A binder for the low copy number virion structural protein of Bacillaceae must cover a chemically mixed surface. Its strands expose aromatic and aliphatic side chains, while the surrounding loops mix further nonpolar groups with hydroxyls and charges. Here a minibinder of 63 residues lays two helices across that surface, and must bury the greasy parts without stranding polar groups away from water.

The target's sequence is: MSFGANVVVGGEIDRVGRLGGGRLDYPFMPTKTVPYIKGKILEVLGTLGHFDIQFIPDFDIELVSVAVGASRYHSFDNWSLFIGDDHKNNYIFDEIYTKDLPEGAYLMAVKTVKAGTPITFRFDNKGGQSKYVWINFQCLRDNPNK

The binder starts as: GDEEARERLRRLFREHHRQMREILEELEETGDEDEAERRLNRLAVRNFRELLQILREWRERNQ

Modelled complex:
């Protein structure tokens, strides 16, 4: 089942909400004020398997949203996001299939991430097609001046 | 209230994804990753600022 443009708004998409996605009615209370955006284009090779992007912040952040996109999709391609080690309890979302959320943007409840903690986006190329994948980590940080 | 904010976010994300996909599809044709990254970053900054404004207004109504 596809959600069209497939927008995640604080757990409105049951699958993301049930799998650890944020909800807008949970404490959506950012304490940081300075936008910090990190984006990366990943060239996904025409082979099966996982292609990972890690973002390791040098300072504490609040992760507000993750926007993702791809230049082409196969129904069983999927993406995952986890913070910290690759352990099931660390997944924000786990294997969201592009057939269900083909052009998803992911809005999470404010998630505090300590400096040095890796945030991993994983794309699983089930179709074996080469493509470009983009991810944008949309964060807030403290004012760098004291 | 809440449904209005959710609808605003849905429209923002749909438009953001439409534009992002156009940029990535052009990247397939051109191979120019630097230009694509520049365009994607400008788009992301614009949309994140709007996202934060929508959430700020919604939080104020629910505080």
């Amino acid at each position: 089942m596809s959600f069209g443009a497939n927008v995640v708004v604080g757990g409105e998409i049951d699958r993301v909400g049930r799998l650890g996605g944020g909800r807008l009615d949970y404490p959506f209370m950012p304490t940081k004020t300075v936008p910090y955006i990190k984006g990366k284009i990943l060239e996904v090779l025409g082979t099966l398997g996982h292609f990972d992007i890690q973002f390791i912040p040098d300072f504490d952040i609040e992760l507000v949203s993750v926007a993702v996109g791809a230049s082409r999709y196969h129904s069983f391609d999927n993406w995952s996001l986890f913070i910290g080690d690759d352990h099931k309890n660390n997944y924000i979302f786990d294997e969201i299939y592009t057939k269900d959320l083909p052009e998803g943007a992911y809005l999470m409840a404010v998630k505090t991430v300590k400096a040095g903690t890796p945030i991993t986006f994983r794309f699983d190329n089930k179709g074996g097609q080469s493509k470009y994948v983009w991810i944008n980590f949309q964060c807030l940080r403290d004012n760098p001046n004291k | 209230g809440d449904e209005e904010a959710r609808e605003r976010l849905r429209r923002l994300f749909r438009e953001h994804h439409r534009q992002m996909r156009e940029i990535l599809e052009e990247l397939e044709e051109t191979g120019d990753e630097d230009e694509a990254e520049r365009r994607l970053n400008r788009l992301a900054v614009r949309n994140f600022r709007e996202l934060l404004q929508i959430l700020r207004e919604w939080r104020e109504r629910n505080q």

Every structure and outcome here comes from computation, and none from an experiment. Each mutant is built on the best design so far, called the reference, and is compared with it.

With Arg49Ala, predicted binding is stronger. Neither side chain at this position in the binder's second helix keeps a lasting contact with the target. Elsewhere, binder Arg21 trades its salt bridge to target Glu103 for a hydrogen bond to the backbone of target Ala70, and binder His17 leaves target Gly104. These shifts do not clearly explain the gain. The mutant becomes the reference.

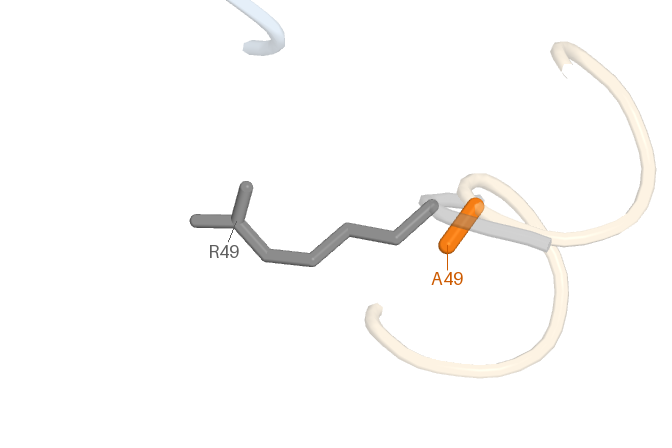
Arg49Ala, with no target residue near enough to draw; close-ups show the old side chain in gray, the new in orange and target residues in blue. Throughout, dashed lines are the polar contacts of just the one model drawn; some don't hold up in repeat predictions, and the text doesn't count them.

Arg21Met+Glu33Lys is predicted to boost binding. Binder Glu33 sits near target Glu43, one negative charge beside another, and lysine turns that pairing into a salt bridge while still resting on target Tyr132. In the first helix, Met21 keeps arginine's contact with target Tyr73 but gives up the hydrogen bond to Ala70. Relief of the repulsion is a plausible cause, though the swaps are not tested separately. Both are carried forward.

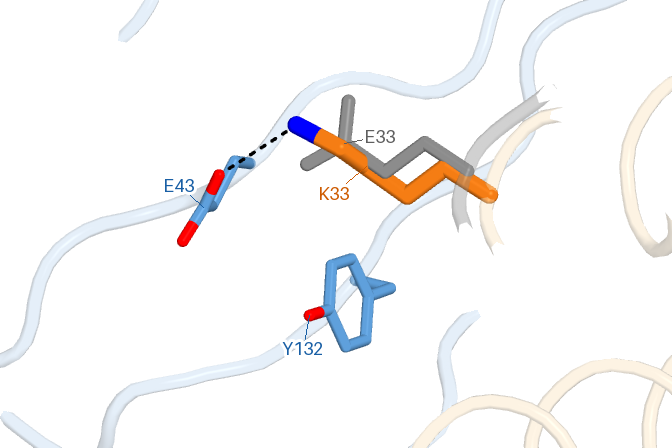
Glu33Lys with target Glu43 and Tyr132.

Glu28Arg+Leu51Ile is expected to be a much weaker binder. Binder Glu28 hydrogen-bonds to target Ser71, lies against Tyr132 and pairs with Arg72. Arginine still reaches the Ser71 backbone, but loses Tyr132 and sets a positive charge beside Arg72. Binder position 51 only grazes the target with either side chain, so the charge reversal is the likelier culprit. Neither swap is kept.

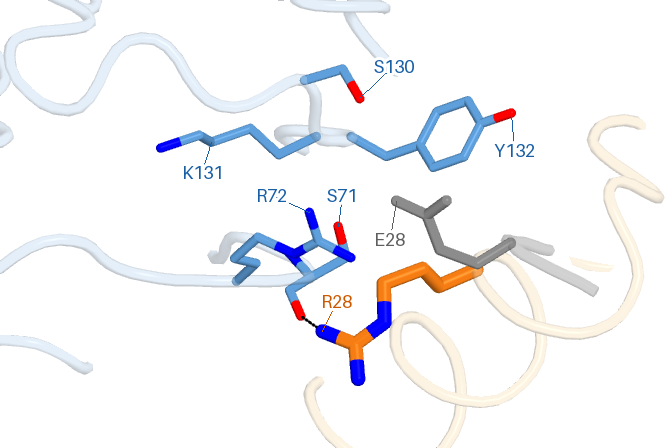
Glu28Arg with target Ser71, Arg72 and Tyr132.

Glu37Thr+Val45Ser is computed to be unfavorable. In the binder's second helix, Glu37 leans on target Ile41 and Val45 on target Ile37, whereas the smaller replacements hardly reach these residues. Binder Leu24 also loses target Trp134. Thinner cover over the nonpolar strands may account for the decline, and the reference stands.

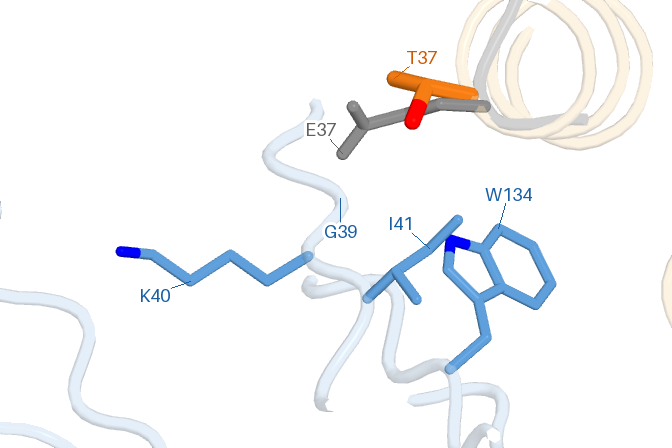
Glu37Thr with target Gly39, Lys40, Ile41 and Trp134.

Arg6Ile+Glu25Gln is expected to be a stronger binder. Near the start of the first helix, Arg6 contacts target Leu24 and hydrogen-bonds to the Gly22 backbone, while isoleucine settles against target Phe3, a suitably nonpolar partner. Farther along, Glu25 only brushes target Ser71, but glutamine, whose amide can donate a hydrogen bond, lies against it and bonds to its backbone. Binder Phe13, Met20 and Leu52 also gain contacts with target Val9, Gly69 and Pro35, respectively. Either swap could be responsible, and both enter the reference.

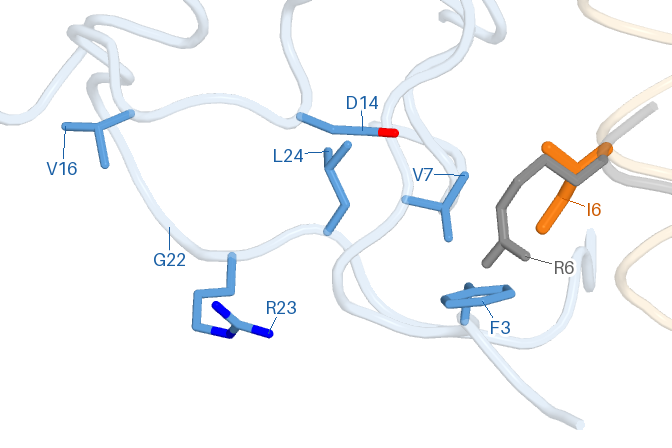
Arg6Ile with target residues including Phe3, Gly22 and Leu24.

Leu52Phe is predicted to diminish binding sharply. Leu52, in the second helix, nestles among target Phe28, Pro35 and Leu140. Phenylalanine loses Pro35, and contacts also lapse at binder Ile6, Met20 and Gln25 on the other helix. The larger, flat ring probably fits this spot poorly and disturbs the way the binder sits. Leucine stays.

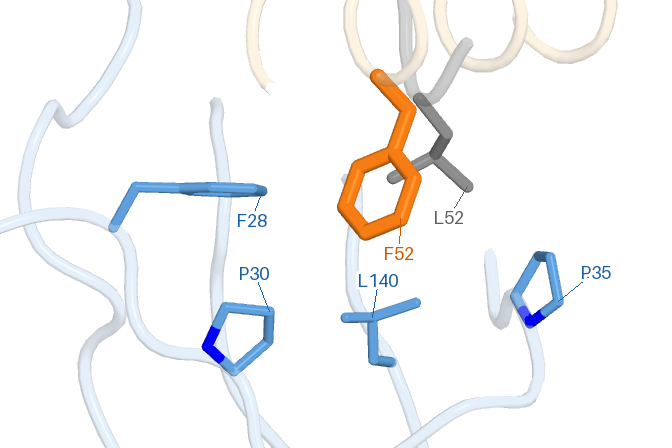
Leu52Phe with target Phe28, Pro30, Pro35 and Leu140.

Glu15Asp leaves predicted binding essentially unchanged. Neither acid at this first-helix position engages the target consistently, which may be why shortening it matters little. The contact of binder Ile6 with target Phe3 and the hydrogen bond of binder Asn62 to target Tyr26 both disappear, suggesting that neither is essential. The swap is not adopted.

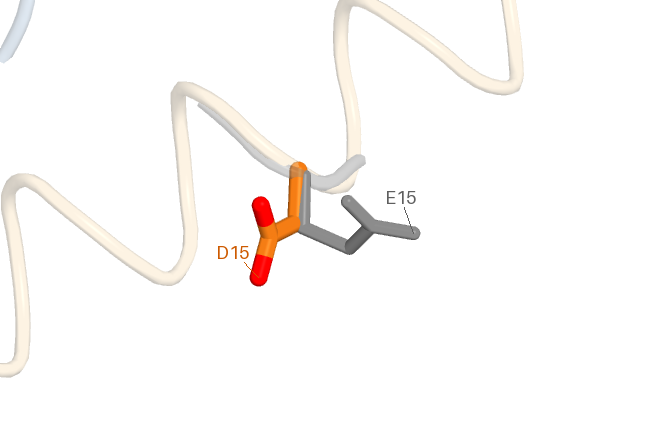
Glu15Asp, with no target residue close enough to show.

For Ile6Thr+Ala44Arg, predicted binding is far weaker. Thr6 loses target Phe3. In the second helix, Ala44 touches only target Ile37, while arginine also spreads over Gly39 and Trp134 and hydrogen-bonds to Asn136. Added contacts need not help: crowding a charged group onto largely nonpolar strands may cost more than it returns, although the threonine could share the blame. Both swaps are dropped.

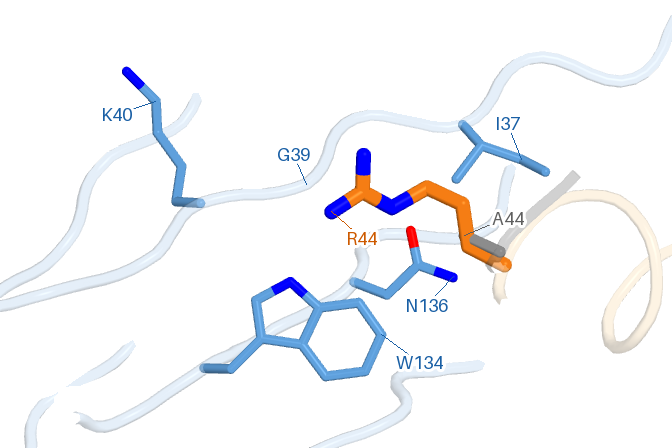
Ala44Arg with target Ile37, Gly39, Trp134 and Asn136.

His17Ile+Glu28Gln is computed to be highly unfavorable, and the binder shifts on the target. His17, midway along the first helix, hydrogen-bonds to target Tyr73 and fits against Pro102 and Glu103. Isoleucine cannot make that bond and merely skims target Ala105. Gln28 retains the hydrogen bond to target Ser71 but, being neutral, forms no salt bridge with Arg72. Either lost polar interaction could matter, and the reference is retained.

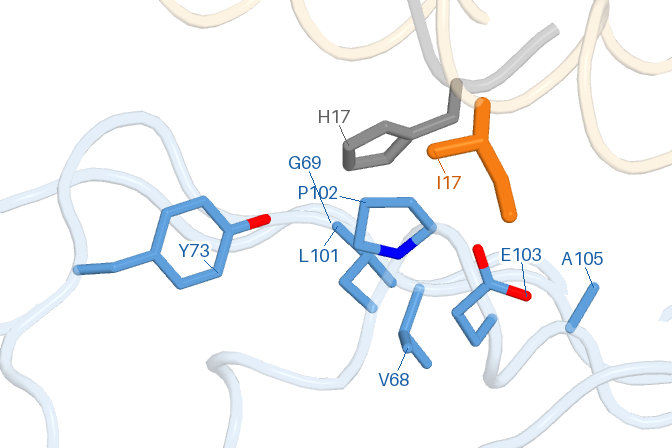
His17Ile with target residues including Tyr73, Pro102, Glu103 and Ala105.

Phe48Gln is expected to be a far weaker binder. From the second helix, the Phe48 ring contacts target Pro35, Ile37, Val64, Gln138 and Cys139. Glutamine gains a hydrogen bond to the Cys139 backbone but loses Pro35 and Val64. This single swap suggests that a polar bond cannot replace the nonpolar surface that the ring buries, and phenylalanine remains.

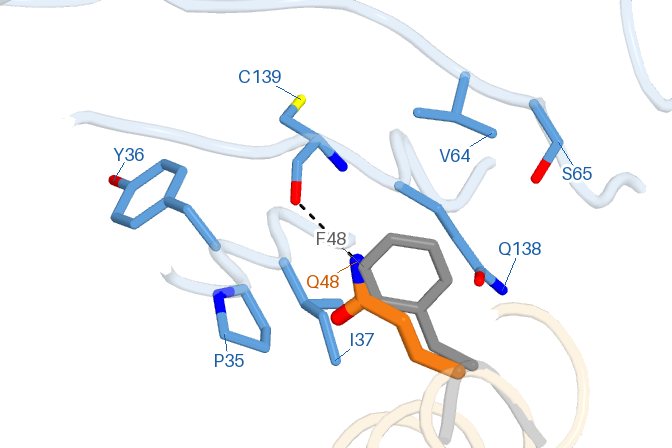
Phe48Gln with target Pro35, Ile37, Val64, Gln138 and Cys139.

Arg10Lys+Arg14Lys is computed to be about neutral. Both first-helix positions stay positive, but Lys10 lacks arginine's salt bridge to target Asp14, and position 14 stays at the fringe of target Glu103. The bridge appears to contribute little, as is common for charge pairs open to water. The reference keeps its arginines.

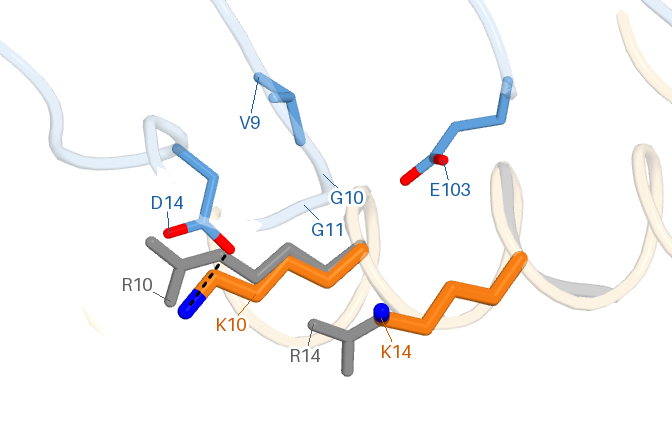
Arg10Lys+Arg14Lys with target residues including Gly11, Asp14 and Glu103.

Ile6Trp+Leu24Gln is predicted to diminish binding greatly. In the reference, Ile6 meets target Phe3, and binder Leu24 covers target Gly69, Ala70, Ser71 and Trp134. The mutant cannot be placed reliably on the target, so its contacts are unknown. Excess bulk at position 6 or a polar amide in leucine's place are only possible explanations. The pair is discarded.

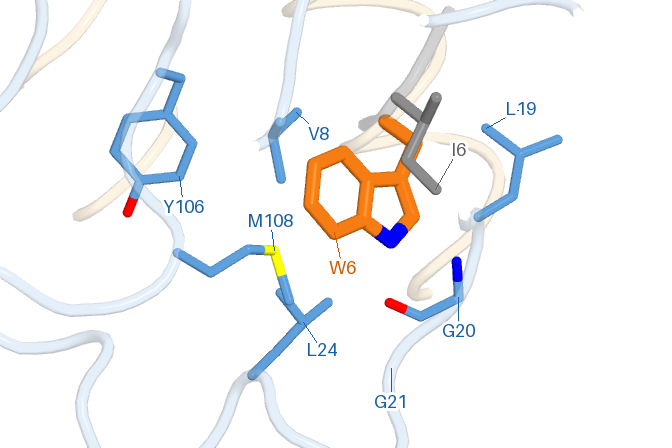
Ile6Trp with target residues including Val8, Leu19, Leu24, Tyr106 and Met108.

With Met21Arg+Glu28Ala, predicted binding is weaker. The restored Arg21 keeps contact with target Tyr73 and regains its hydrogen bond to the Ala70 backbone. Ala28 still touches target Tyr132 but can bond to neither Ser71 nor Arg72. The recovered bond seemingly fails to offset those losses, though arginine may carry its own cost. Neither swap goes forward.

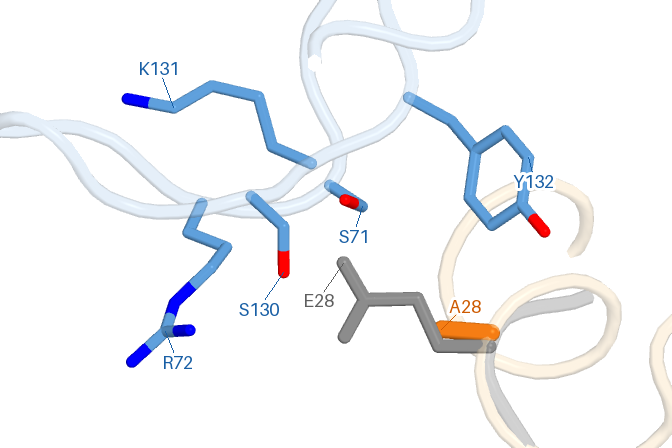
Glu28Ala with target Ser71, Arg72 and Tyr132.

Phe13Ile makes little difference to predicted binding. In the first helix, Phe13 lies on target Val9, Ala105 and Tyr106, and isoleucine keeps Val9 while exchanging the others for Glu103. A branched nonpolar side chain apparently serves about as well as a ring here. The reference keeps Phe13.

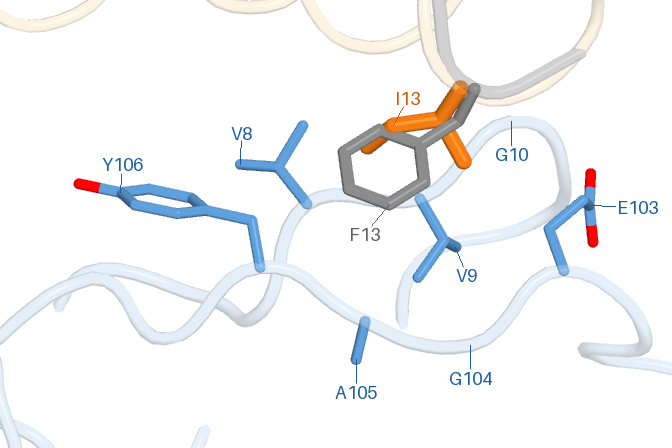
Phe13Ile with target residues including Val9, Glu103, Ala105 and Tyr106.

Glu28Gln+Phe48Met is computed to be strongly unfavorable. Gln28 again holds target Ser71 without a salt bridge to Arg72. Met48 preserves contact with target Pro35, Ile37 and Gln138 but not Val64 or Cys139, so a flexible chain seems to fill this patch less fully than a ring. The two effects cannot be separated, and both swaps are set aside.

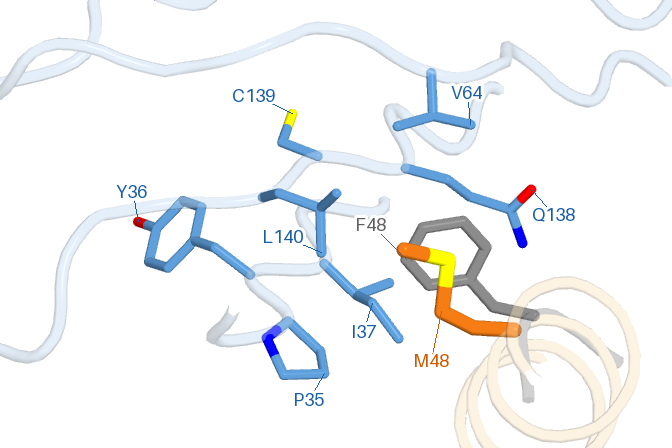
Phe48Met with target Pro35, Ile37, Val64, Gln138 and Cys139.

Glu28Trp+Asn41Trp is expected to be a weaker binder. Trp28 lies against target Arg72, Ser130 and Tyr132, forfeiting glutamate's hydrogen bond and salt bridge. In the second helix, Asn41 scarcely meets the target, whereas tryptophan covers target Ile37, Lys38, Gly39 and Trp134. The extra surface may not repay the lost polar bonds, or the rings may be too bulky. The reference is unchanged.

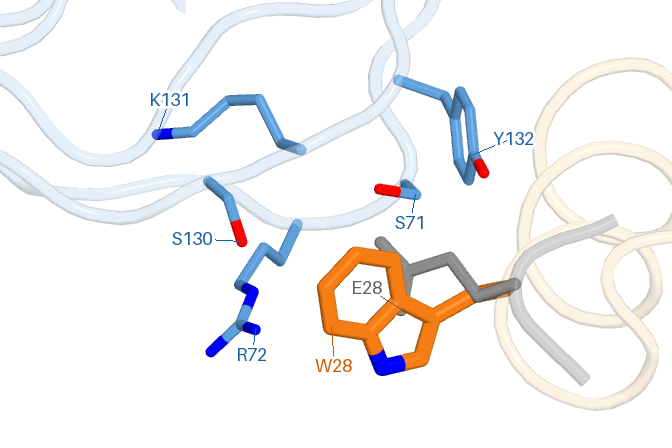
Glu28Trp with target Ser71, Arg72, Ser130 and Tyr132.

Leu55Phe is predicted to diminish binding. Leu55, late in the second helix, rests on target Phe28, and phenylalanine keeps that contact while adding Met108. However, binder Arg10 loses its bridge to target Asp14, and binder His17 and Gln25 lose packing against target Tyr73 and Ser71. The larger ring may gain locally at the other helix's expense, and it is not kept.

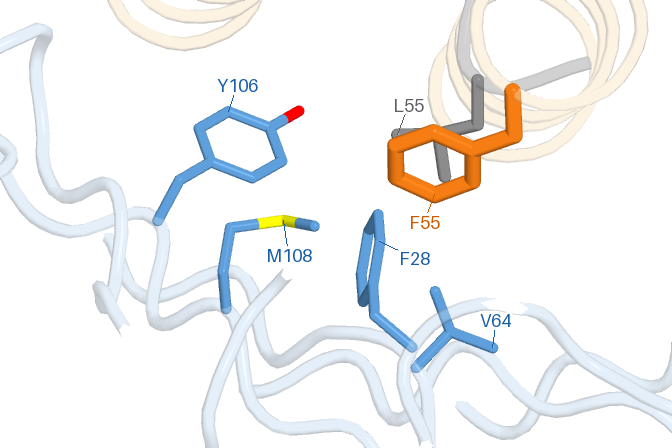
Leu55Phe with target Phe28, Val64, Tyr106 and Met108.

The best design overall carries Arg6Ile+Arg21Met+Glu25Gln+Glu33Lys+Arg49Ala. Its interface is modelled with confidence, and its predicted binding is much stronger than that of the starting design.

Its sequence is: GDEEAIERLRRLFREHHRQMMEILQELEETGDKDEAERRLNRLAVRNFAELLQILREWRERNQ

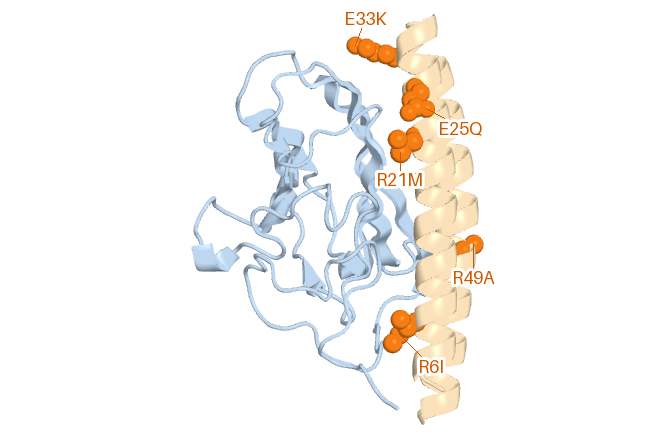
The whole final complex, with the target in pale blue, the binder in pale orange and the side chains that differ from the start as orange spheres.

The predictions favor a binder that covers this target's strands with well-fitted nonpolar side chains. The clearest evidence is for an aromatic ring at binder position 48, against target Pro35, Ile37 and Val64, and for leucine over phenylalanine at binder positions 52 and 55. Binder Met20, Leu24 and Leu40 gather around target Trp134, with a small Ala44 nearby, though none is tested alone.

Around that core, the favored designs match polar partners: binder Glu28 with target Ser71 and Arg72, binder Lys33 with target Glu43, and binder His17 with target Tyr73. These preferences, like those for binder Ile6, Met21 and Gln25, rest on paired swaps, although every mutant that replaces Glu28 fares worse. Binder Ala49 is favored without an evident contact, while positions 10, 13, 14 and 15 tolerate the conservative changes tried. The predictions argue against facing a target charge with a like charge, putting polar groups into the nonpolar core, and adding bulk merely to gain contacts.